Client: How does an antibody grip a site that mixes acidic side chains, hydrophobic patches and exposed loop backbone? My target is a bacterial MIP18 family-like domain-containing protein.

Target: MHEDPIDRAAAALEPDAEEEARKRRLEEVGRLGEKIIEQLRSVYDPEIPVNIYELGLVYKIDVEDDNTVVIDMTLTSPHCPVAESLPEEVAAKVRAIEGVKDCRVNIVWDPPWHPSMMTEEAQLELGLIY

Starting Fv: VH: QVQLQESGPGLVKPSETLSLTCTVSGFSDSYYSWHWVRQAPGKGLEWLGVIDFEGDTNYNTPFTSRLTISVDTSKNQFSLKLSSVTAADTAVYYCARRDIRGNYHWGQGTLVTVSS VL: EIVLTQSPDFQSVTPKEKVTITCRASQSVRRLLHWYQQKPDQSPKLLIKHANMLQSGIPSRFSGSGSGTDFTLTINSLEAEDAATYYCQQGTWLSSTFGQGTKLEIK

Co-folded model of the target and the binder:
Amino acid sequence: MHEDPIDRAAAALEPDAEEEARKRRLEEVGRLGEKIIEQLRSVYDPEIPVNIYELGLVYKIDVEDDNTVVIDMTLTSPHCPVAESLPEEVAAKVRAIEGVKDCRVNIVWDPPWHPSMMTEEAQLELGLIY
Amino acid sequence: QVQLQESGPGLVKPSETLSLTCTVSGFSDSYYSWHWVRQAPGKGLEWLGVIDFEGDTNYNTPFTSRLTISVDTSKNQFSLKLSSVTAADTAVYYCARRDIRGNYHWGQGTLVTVSS
Amino acid sequence: EIVLTQSPDFQSVTPKEKVTITCRASQSVRRLLHWYQQKPDQSPKLLIKHANMLQSGIPSRFSGSGSGTDFTLTINSLEAEDAATYYCQQGTWLSSTFGQGTKLEIK
Repeated sequence: MHEDPIDRAAAALEPDAEEEARKRRLEEVGRLGEKIIEQLRSVYDPEIPVNIYELGLVYKIDVEDDNTVVIDMTLTSPHCPVAESLPEEVAAKVRAIEGVKDCRVNIVWDPPWHPSMMTEEAQLELGLIY
Repeated sequence: QVQLQESGPGLVKPSETLSLTCTVSGFSDSYYSWHWVRQAPGKGLEWLGVIDFEGDTNYNTPFTSRLTISVDTSKNQFSLKLSSVTAADTAVYYCARRDIRGNYHWGQGTLVTVSS
Repeated sequence: EIVLTQSPDFQSVTPKEKVTITCRASQSVRRLLHWYQQKPDQSPKLLIKHANMLQSGIPSRFSGSGSGTDFTLTINSLEAEDAATYYCQQGTWLSSTFGQGTKLEIK
């Protein structure tokens, strides 16, 4: 089951004001999410002309209550030569978004990355389908 | 660093089967296709065929009746058999490995001479 | 079957000149077009992958361009060591073809 990062909102306000604050928060998180994905699509694997979002390397995007963004992403191999530089590029680009307080990028290995996680367009660009 | 090495007899008699093995060393992921390419003396590169990690093959049309490519993943090896050879099959034979990104790694090549 | 046609087949070139080699595909190969250099008794050496990605250790005088069906390899100031045969290659997971080759010689 895929969980939309904007589904979660809680406010410690009066019942009616709390609902309005939650609604505004959901809208804000939605706008941030769109900008975050736009930045992720601007980050490329240094070996191929396909961005990391279309490669399926981004597993999770969380926007915390203070607008700190936490990204779980993986690499195509544990021995990837960009293991240190790619997460920092992602973090820097996301931090540059207006309204983002900070960004942390976690490299995760579960589930292991698989070529089927790529978009169909990415698979076509790499000659895996044709 | 990935390294590929072709091995097999350098001399094969006409009408017999040419048999080569490519051994892969170094770091290896699971998602590869394995290609054979040859180059006759003074000629260009000629793609022969491929097998992938799931056993799917594709052979260049002139070779479909004579070519068999196989893989032994437990030994990191893949093999070429070309039956009914003639002098026209004299060439340097290269193995190559393609990853999912489209990168190819080539072996050093091995000369096979078809002569009685 | 995808046919790759290179031009020219042969070129004799003065050092320091700019050299342009073209490769035309019979149908679109997107950006899956690679350029190799081959010297006598050597395996092909990858110069450029995915049309324009210069490989580590390859001099910056080499560059590539194109997408779809028309591709170009450029050597911006030819050196004597660049005398070789150059091949373009297209390849999917289960298929590959090569151009016929372009031989460069030094005048």

Consultant: The structures and outcomes here are all computed, with no measured affinities behind them. H: and L: mark the binder's heavy and light chains, each numbered sequentially, and target residues have no prefix. Each candidate is built on the best design so far, the template.

Client: What happens to binding with H:D29->H and H:R98->F? The aspartate grazes T76 and S77, and the arginine hydrogen-bonds to the L126 backbone.

Consultant: Predicted binding deteriorates, so the template stays. The model cannot place this candidate reliably, which leaves no contacts to show which edit is responsible.

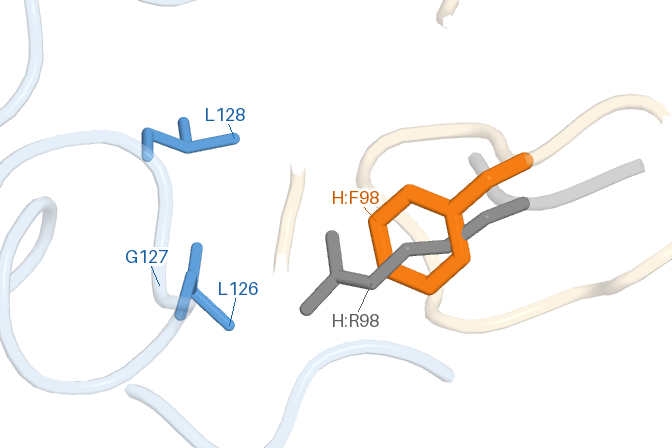
H:R98->F near L126, G127 and L128, with the old side chain gray, the new one orange and target residues blue. Here and below, any dashes link polar atoms that lie close in one sampled model; some don't hold up in repeat predictions, and the text doesn't count them.

Client: H:F27 rests against H79, and L:T92 against G127 and Y130. Is binding up, down or flat after H:F27->Y and L:T92->Y?

Consultant: Far up, by prediction, and this becomes the template. Both tyrosines keep their predecessors' partners, while H:R101 gains a salt bridge with E47. A ring at L:92 may cover Y130 better than threonine does, but neither edit can be credited alone.

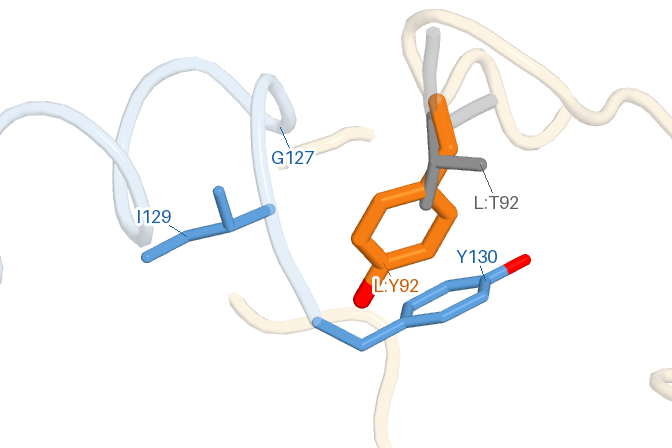
L:T92->Y beside G127, I129 and Y130.

Client: H:D29 now hydrogen-bonds to S77, and L:H50 lies against P49. Does a candidate with H:D29->L and L:H50->I hold on more tightly?

Consultant: Seemingly not; its predicted grip loosens greatly, and no dependable pose emerges. Leucine's side chain cannot hydrogen-bond to S77, and branched isoleucine may fit proline less well than a flat ring. Either could matter.

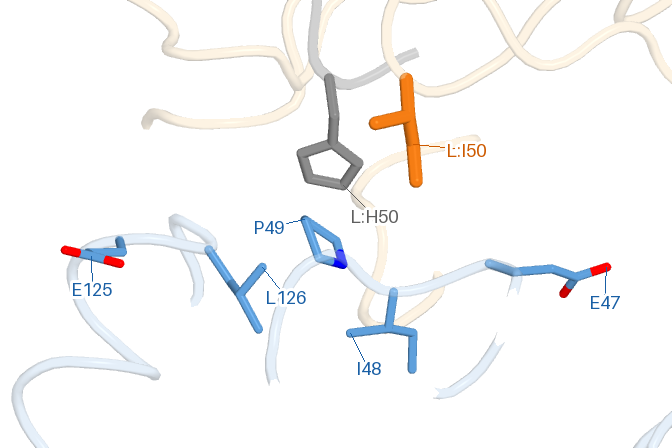
L:H50->I with E47, P49 and L126 nearby.

Client: Would you expect H:R98->N alone to loosen the hold, given the arginine's bond to the L126 backbone?

Consultant: No, the modelled hold is about unchanged, and the template stays. The shorter asparagine makes no lasting contact, H:I100 leaves W113, and H:R101 loses salt bridges with D45 and E47. Those contacts seem dispensable here.

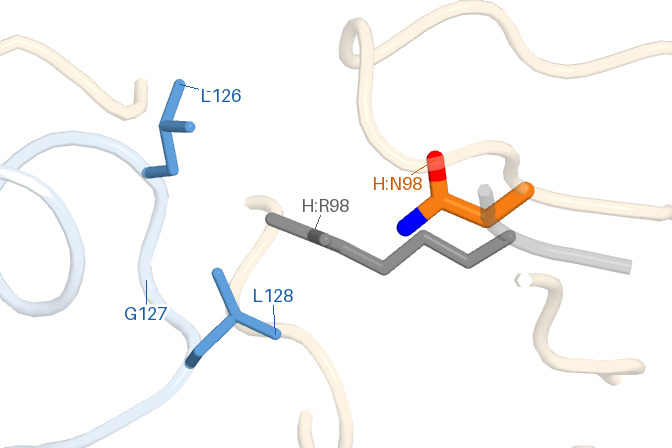
H:R98->N near L126, G127 and L128.

Client: H:Y27 touches H79. The framework residue L:K49 lies against E47, pairs with its charge and hydrogen-bonds to its backbone. Does binding go down after H:Y27->T and L:K49->F?

Consultant: Yes, predicted binding goes down sharply, without a trustworthy pose. Phenylalanine offers E47 neither a charge nor a hydrogen-bond donor, a plausible cause, although the threonine may contribute.

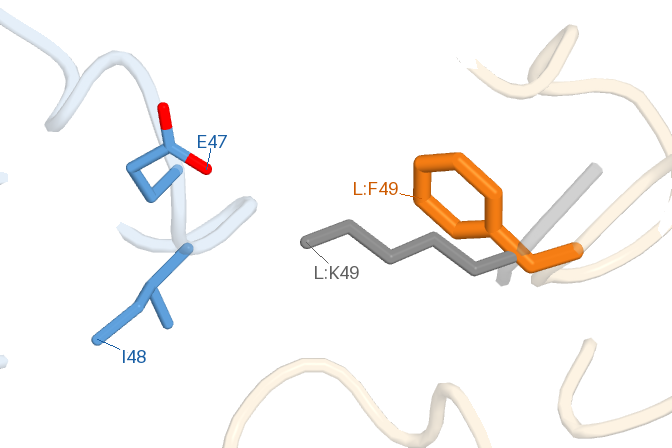
L:K49->F beside E47 and I48.

Client: H:Y31 covers W113, H114 and P115 and hydrogen-bonds to the W113 backbone, while L:L32 meets L126 and G127. Is H:Y31->F with L:L32->N better, worse or equivalent?

Consultant: Roughly equivalent in the prediction, so neither is kept. Phenylalanine retains the packing without the bond, and asparagine bonds to the L124 and G127 backbones. H:I100 gains T76 and L:Y92 gains I129, but H:R101 loses E47 and L:M53 loses I48. The exchanges may cancel.

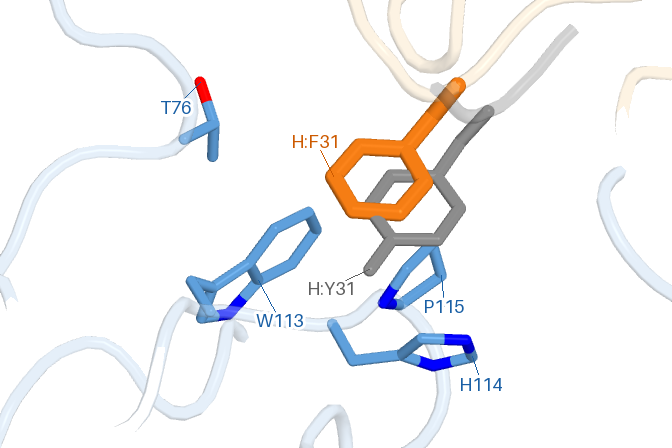
H:Y31->F alongside W113, H114 and P115.

Client: What happens with H:Y27->N and L:S95->G? The tyrosine leans on H79, and the serine hydrogen-bonds to Y130.

Consultant: Computed binding stays about level, and the template stands. Asparagine still meets H79, while glycine only brushes Y130. The H:R101 bridge to E47 and the L:M53 contact with I48 disappear. Apparently neither the ring nor the serine's bond is essential.

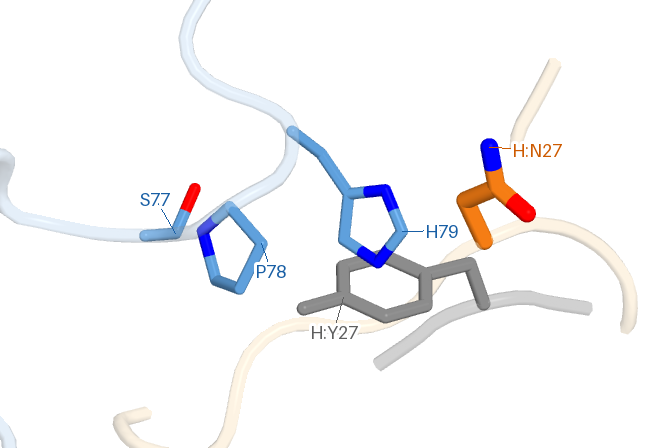
H:Y27->N near S77, P78 and H79.

Client: H:Y31 spans W113 to P115, and H:I100 also touches W113. Up, down or flat after H:Y31->L and H:I100->L?

Consultant: Down, as modelled. H:L31 keeps W113 and P115 but loses H114 and the backbone bond. H:L100 adds P115 and L128, and H:R101 loses its E47 bridge. Leucine may cover this patch less well than a ring, though the effects of the two edits cannot be separated.

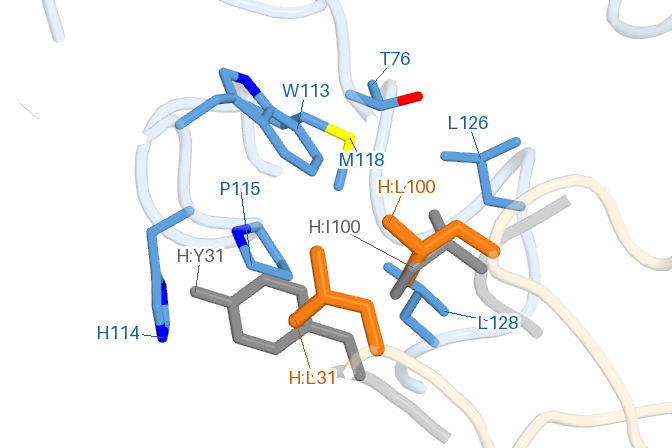
H:I100->L and H:Y31->L around W113, H114, P115 and L128.

Client: L:L32 sits against L126 and G127. Does the L:L32->W candidate hold on more tightly?

Consultant: Seemingly not; its expected grip is far looser, and the model settles on no clear pose. This edit stands alone, and the likely reason is that tryptophan is too bulky for a spot near the target backbone that accommodates leucine or asparagine.

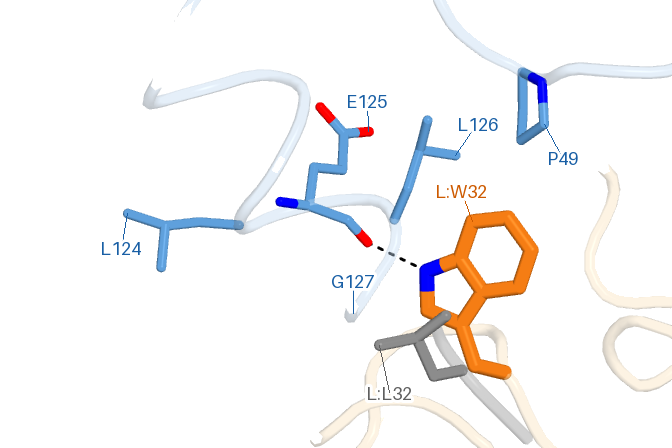
L:L32->W beside L124, L126 and G127.

Client: Neither H:W34 nor H:F53 touches the target consistently. Would you expect H:W34->D and H:F53->D to loosen the hold?

Consultant: No, they tighten the predicted hold, and both enter the template. Neither aspartate makes steady contact, and H:R101 loses its packing on E47 and its bridges with D45 and E47. The contacts do not explain this gain.

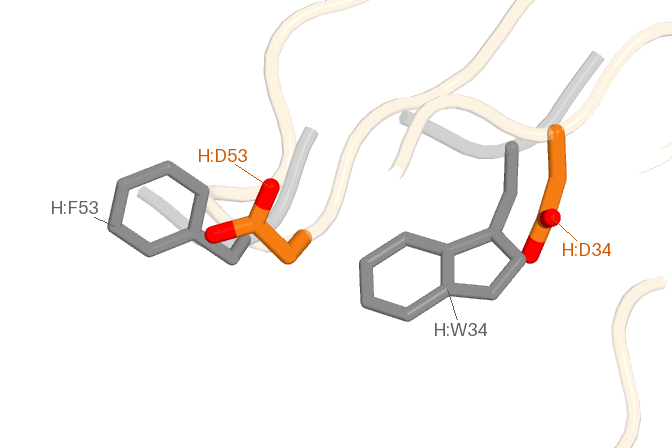
H:W34->D and H:F53->D, with no target residue close enough to draw.

Client: H:I100 rests on W113, and L:L94 has no regular partner. Does binding go down after H:I100->L and L:L94->W?

Consultant: Yes, modelled binding goes down. Leucine again reaches W113, P115 and L128, while tryptophan skims L128 and Y130. H:R101 regains its D45 bridge and E47 packing, and L:S95 bonds to Y130. Added contacts hardly explain a decline. Both candidates carrying H:L100 fare worse, which hints that isoleucine's shape fits better, but each has a second edit.

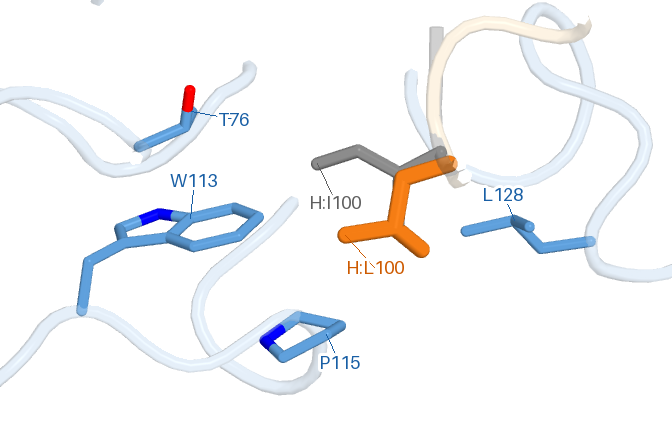
H:I100->L among T76, W113, P115 and L128.

Client: H:N103 only brushes E47. Evaluate H:N103->G: better binder, worse or equivalent?

Consultant: A better predicted binder, and the new template. Glycine has no steady target contact, but L:H50 now reaches L126. Removing the side chain may let the heavy chain's third binding loop settle more comfortably.

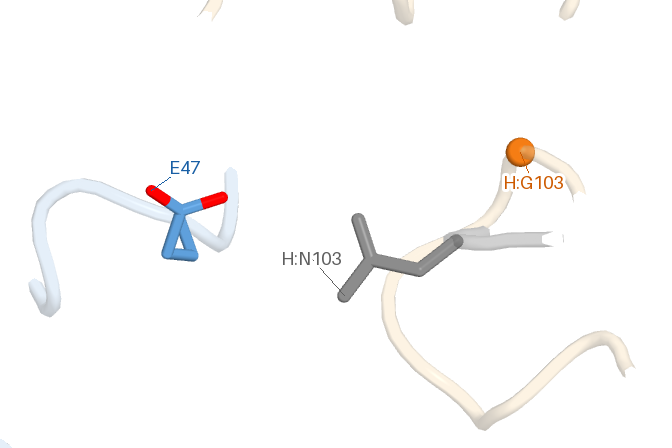
H:N103->G near E47.

Client: H:Y27 now hydrogen-bonds to S77 as well as touching H79, and H:R98 still bonds to the L126 backbone. What happens with H:Y27->F and H:R98->L?

Consultant: Binding is predicted to deteriorate. Neither new residue keeps a stable contact, H:I100 trades T76 for P115, and L:H50 leaves L126. Both edits remove polar groups, which may matter, since asparagine is tolerated at either position in earlier candidates.

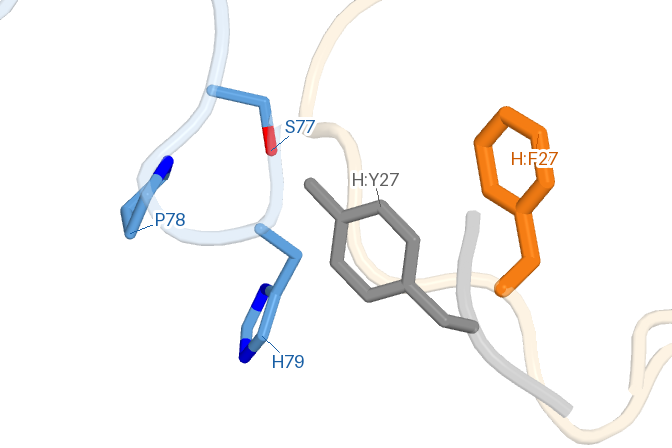
H:Y27->F beside S77, P78 and H79.

Client: And H:R98->N alone on this template, replacing that same partner of L126: up, down or flat?

Consultant: Essentially flat in the model, so arginine stays. The backbone bond goes, as does the L:H50 contact with L126. That suggests neither is crucial, and makes the latter a doubtful explanation for the glycine's benefit.

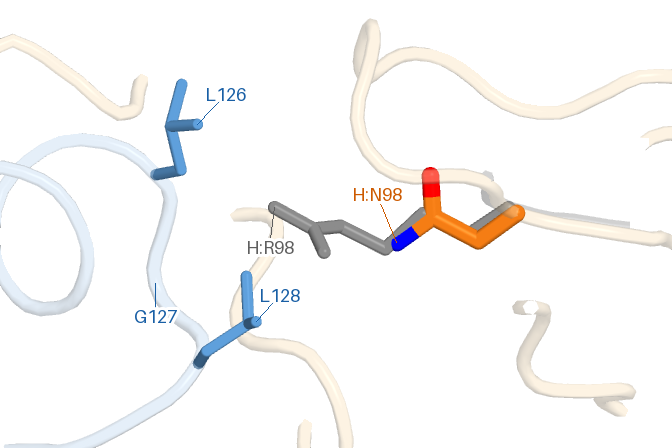
H:R98->N alongside L126, G127 and L128.

Client: H:Y27 engages S77 and H79, while H:Y31 now lies on H114 and P115. Do H:Y27->S and H:Y31->W give a tighter hold?

Consultant: Seemingly not; the computed grip stays similar, and the template is unchanged. Serine loses the S77 bond and scarcely reaches H79, while tryptophan adds W113 to H114 and P115. The broader ring may offset the loss.

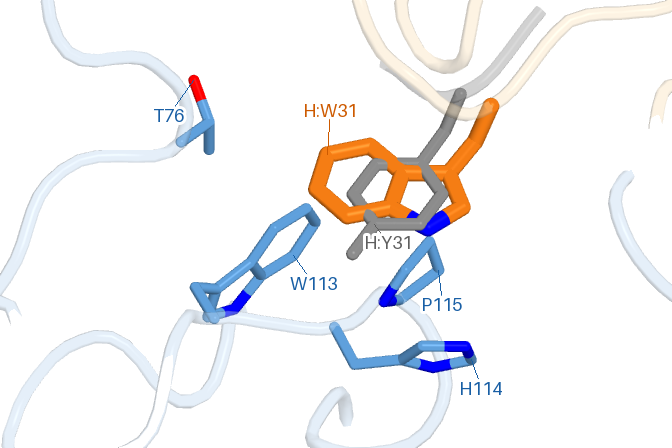
H:Y31->W against W113, H114 and P115.

Client: Which design comes out best overall?

Consultant: The one carrying H:F27->Y, H:W34->D, H:F53->D, H:N103->G and L:T92->Y. It is predicted to bind far better than the start, with moderate confidence in the modelled interface.

Its sequence: VH: QVQLQESGPGLVKPSETLSLTCTVSGYSDSYYSDHWVRQAPGKGLEWLGVIDDEGDTNYNTPFTSRLTISVDTSKNQFSLKLSSVTAADTAVYYCARRDIRGGYHWGQGTLVTVSS VL: EIVLTQSPDFQSVTPKEKVTITCRASQSVRRLLHWYQQKPDQSPKLLIKHANMLQSGIPSRFSGSGSGTDFTLTINSLEAEDAATYYCQQGYWLSSTFGQGTKLEIK

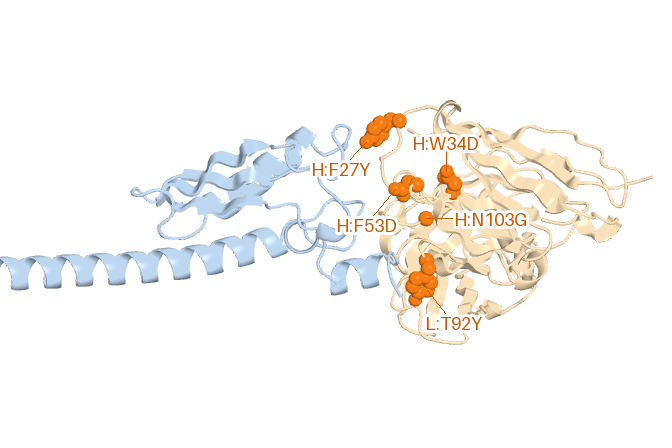
The whole final complex, with the target pale blue, the binder pale orange and side chains that differ from the start as orange spheres.

Client: So what does this target want from a binder?

Consultant: The predictions favor positive partners for its acids: L:K49 at E47 and, though never varied, L:R30 at E121 and E125. Hydrophobic contact comes from an aromatic H:31 over H114 and P115, H:I100 on W113, L:H50 and L:M53 around P49, and L:Y92 and L:W93 along G127 to Y130. Hydrogen bonds join H:Y27 and H:D29 to S77, and H:R101 to T76.

They also favor a modest side chain at L:32, glycine at H:103 and, for unexplained reasons, the aspartate pair at H:34 and H:53. H:27 can accept some smaller polar residues, and H:98 accepts asparagine.

The clearest thing to avoid is tryptophan's bulk at L:32. Hydrophobic replacements at L:49, L:50, H:29 and H:98, and leucine at H:31 or H:100, also look unfavorable, although that evidence comes only from paired edits.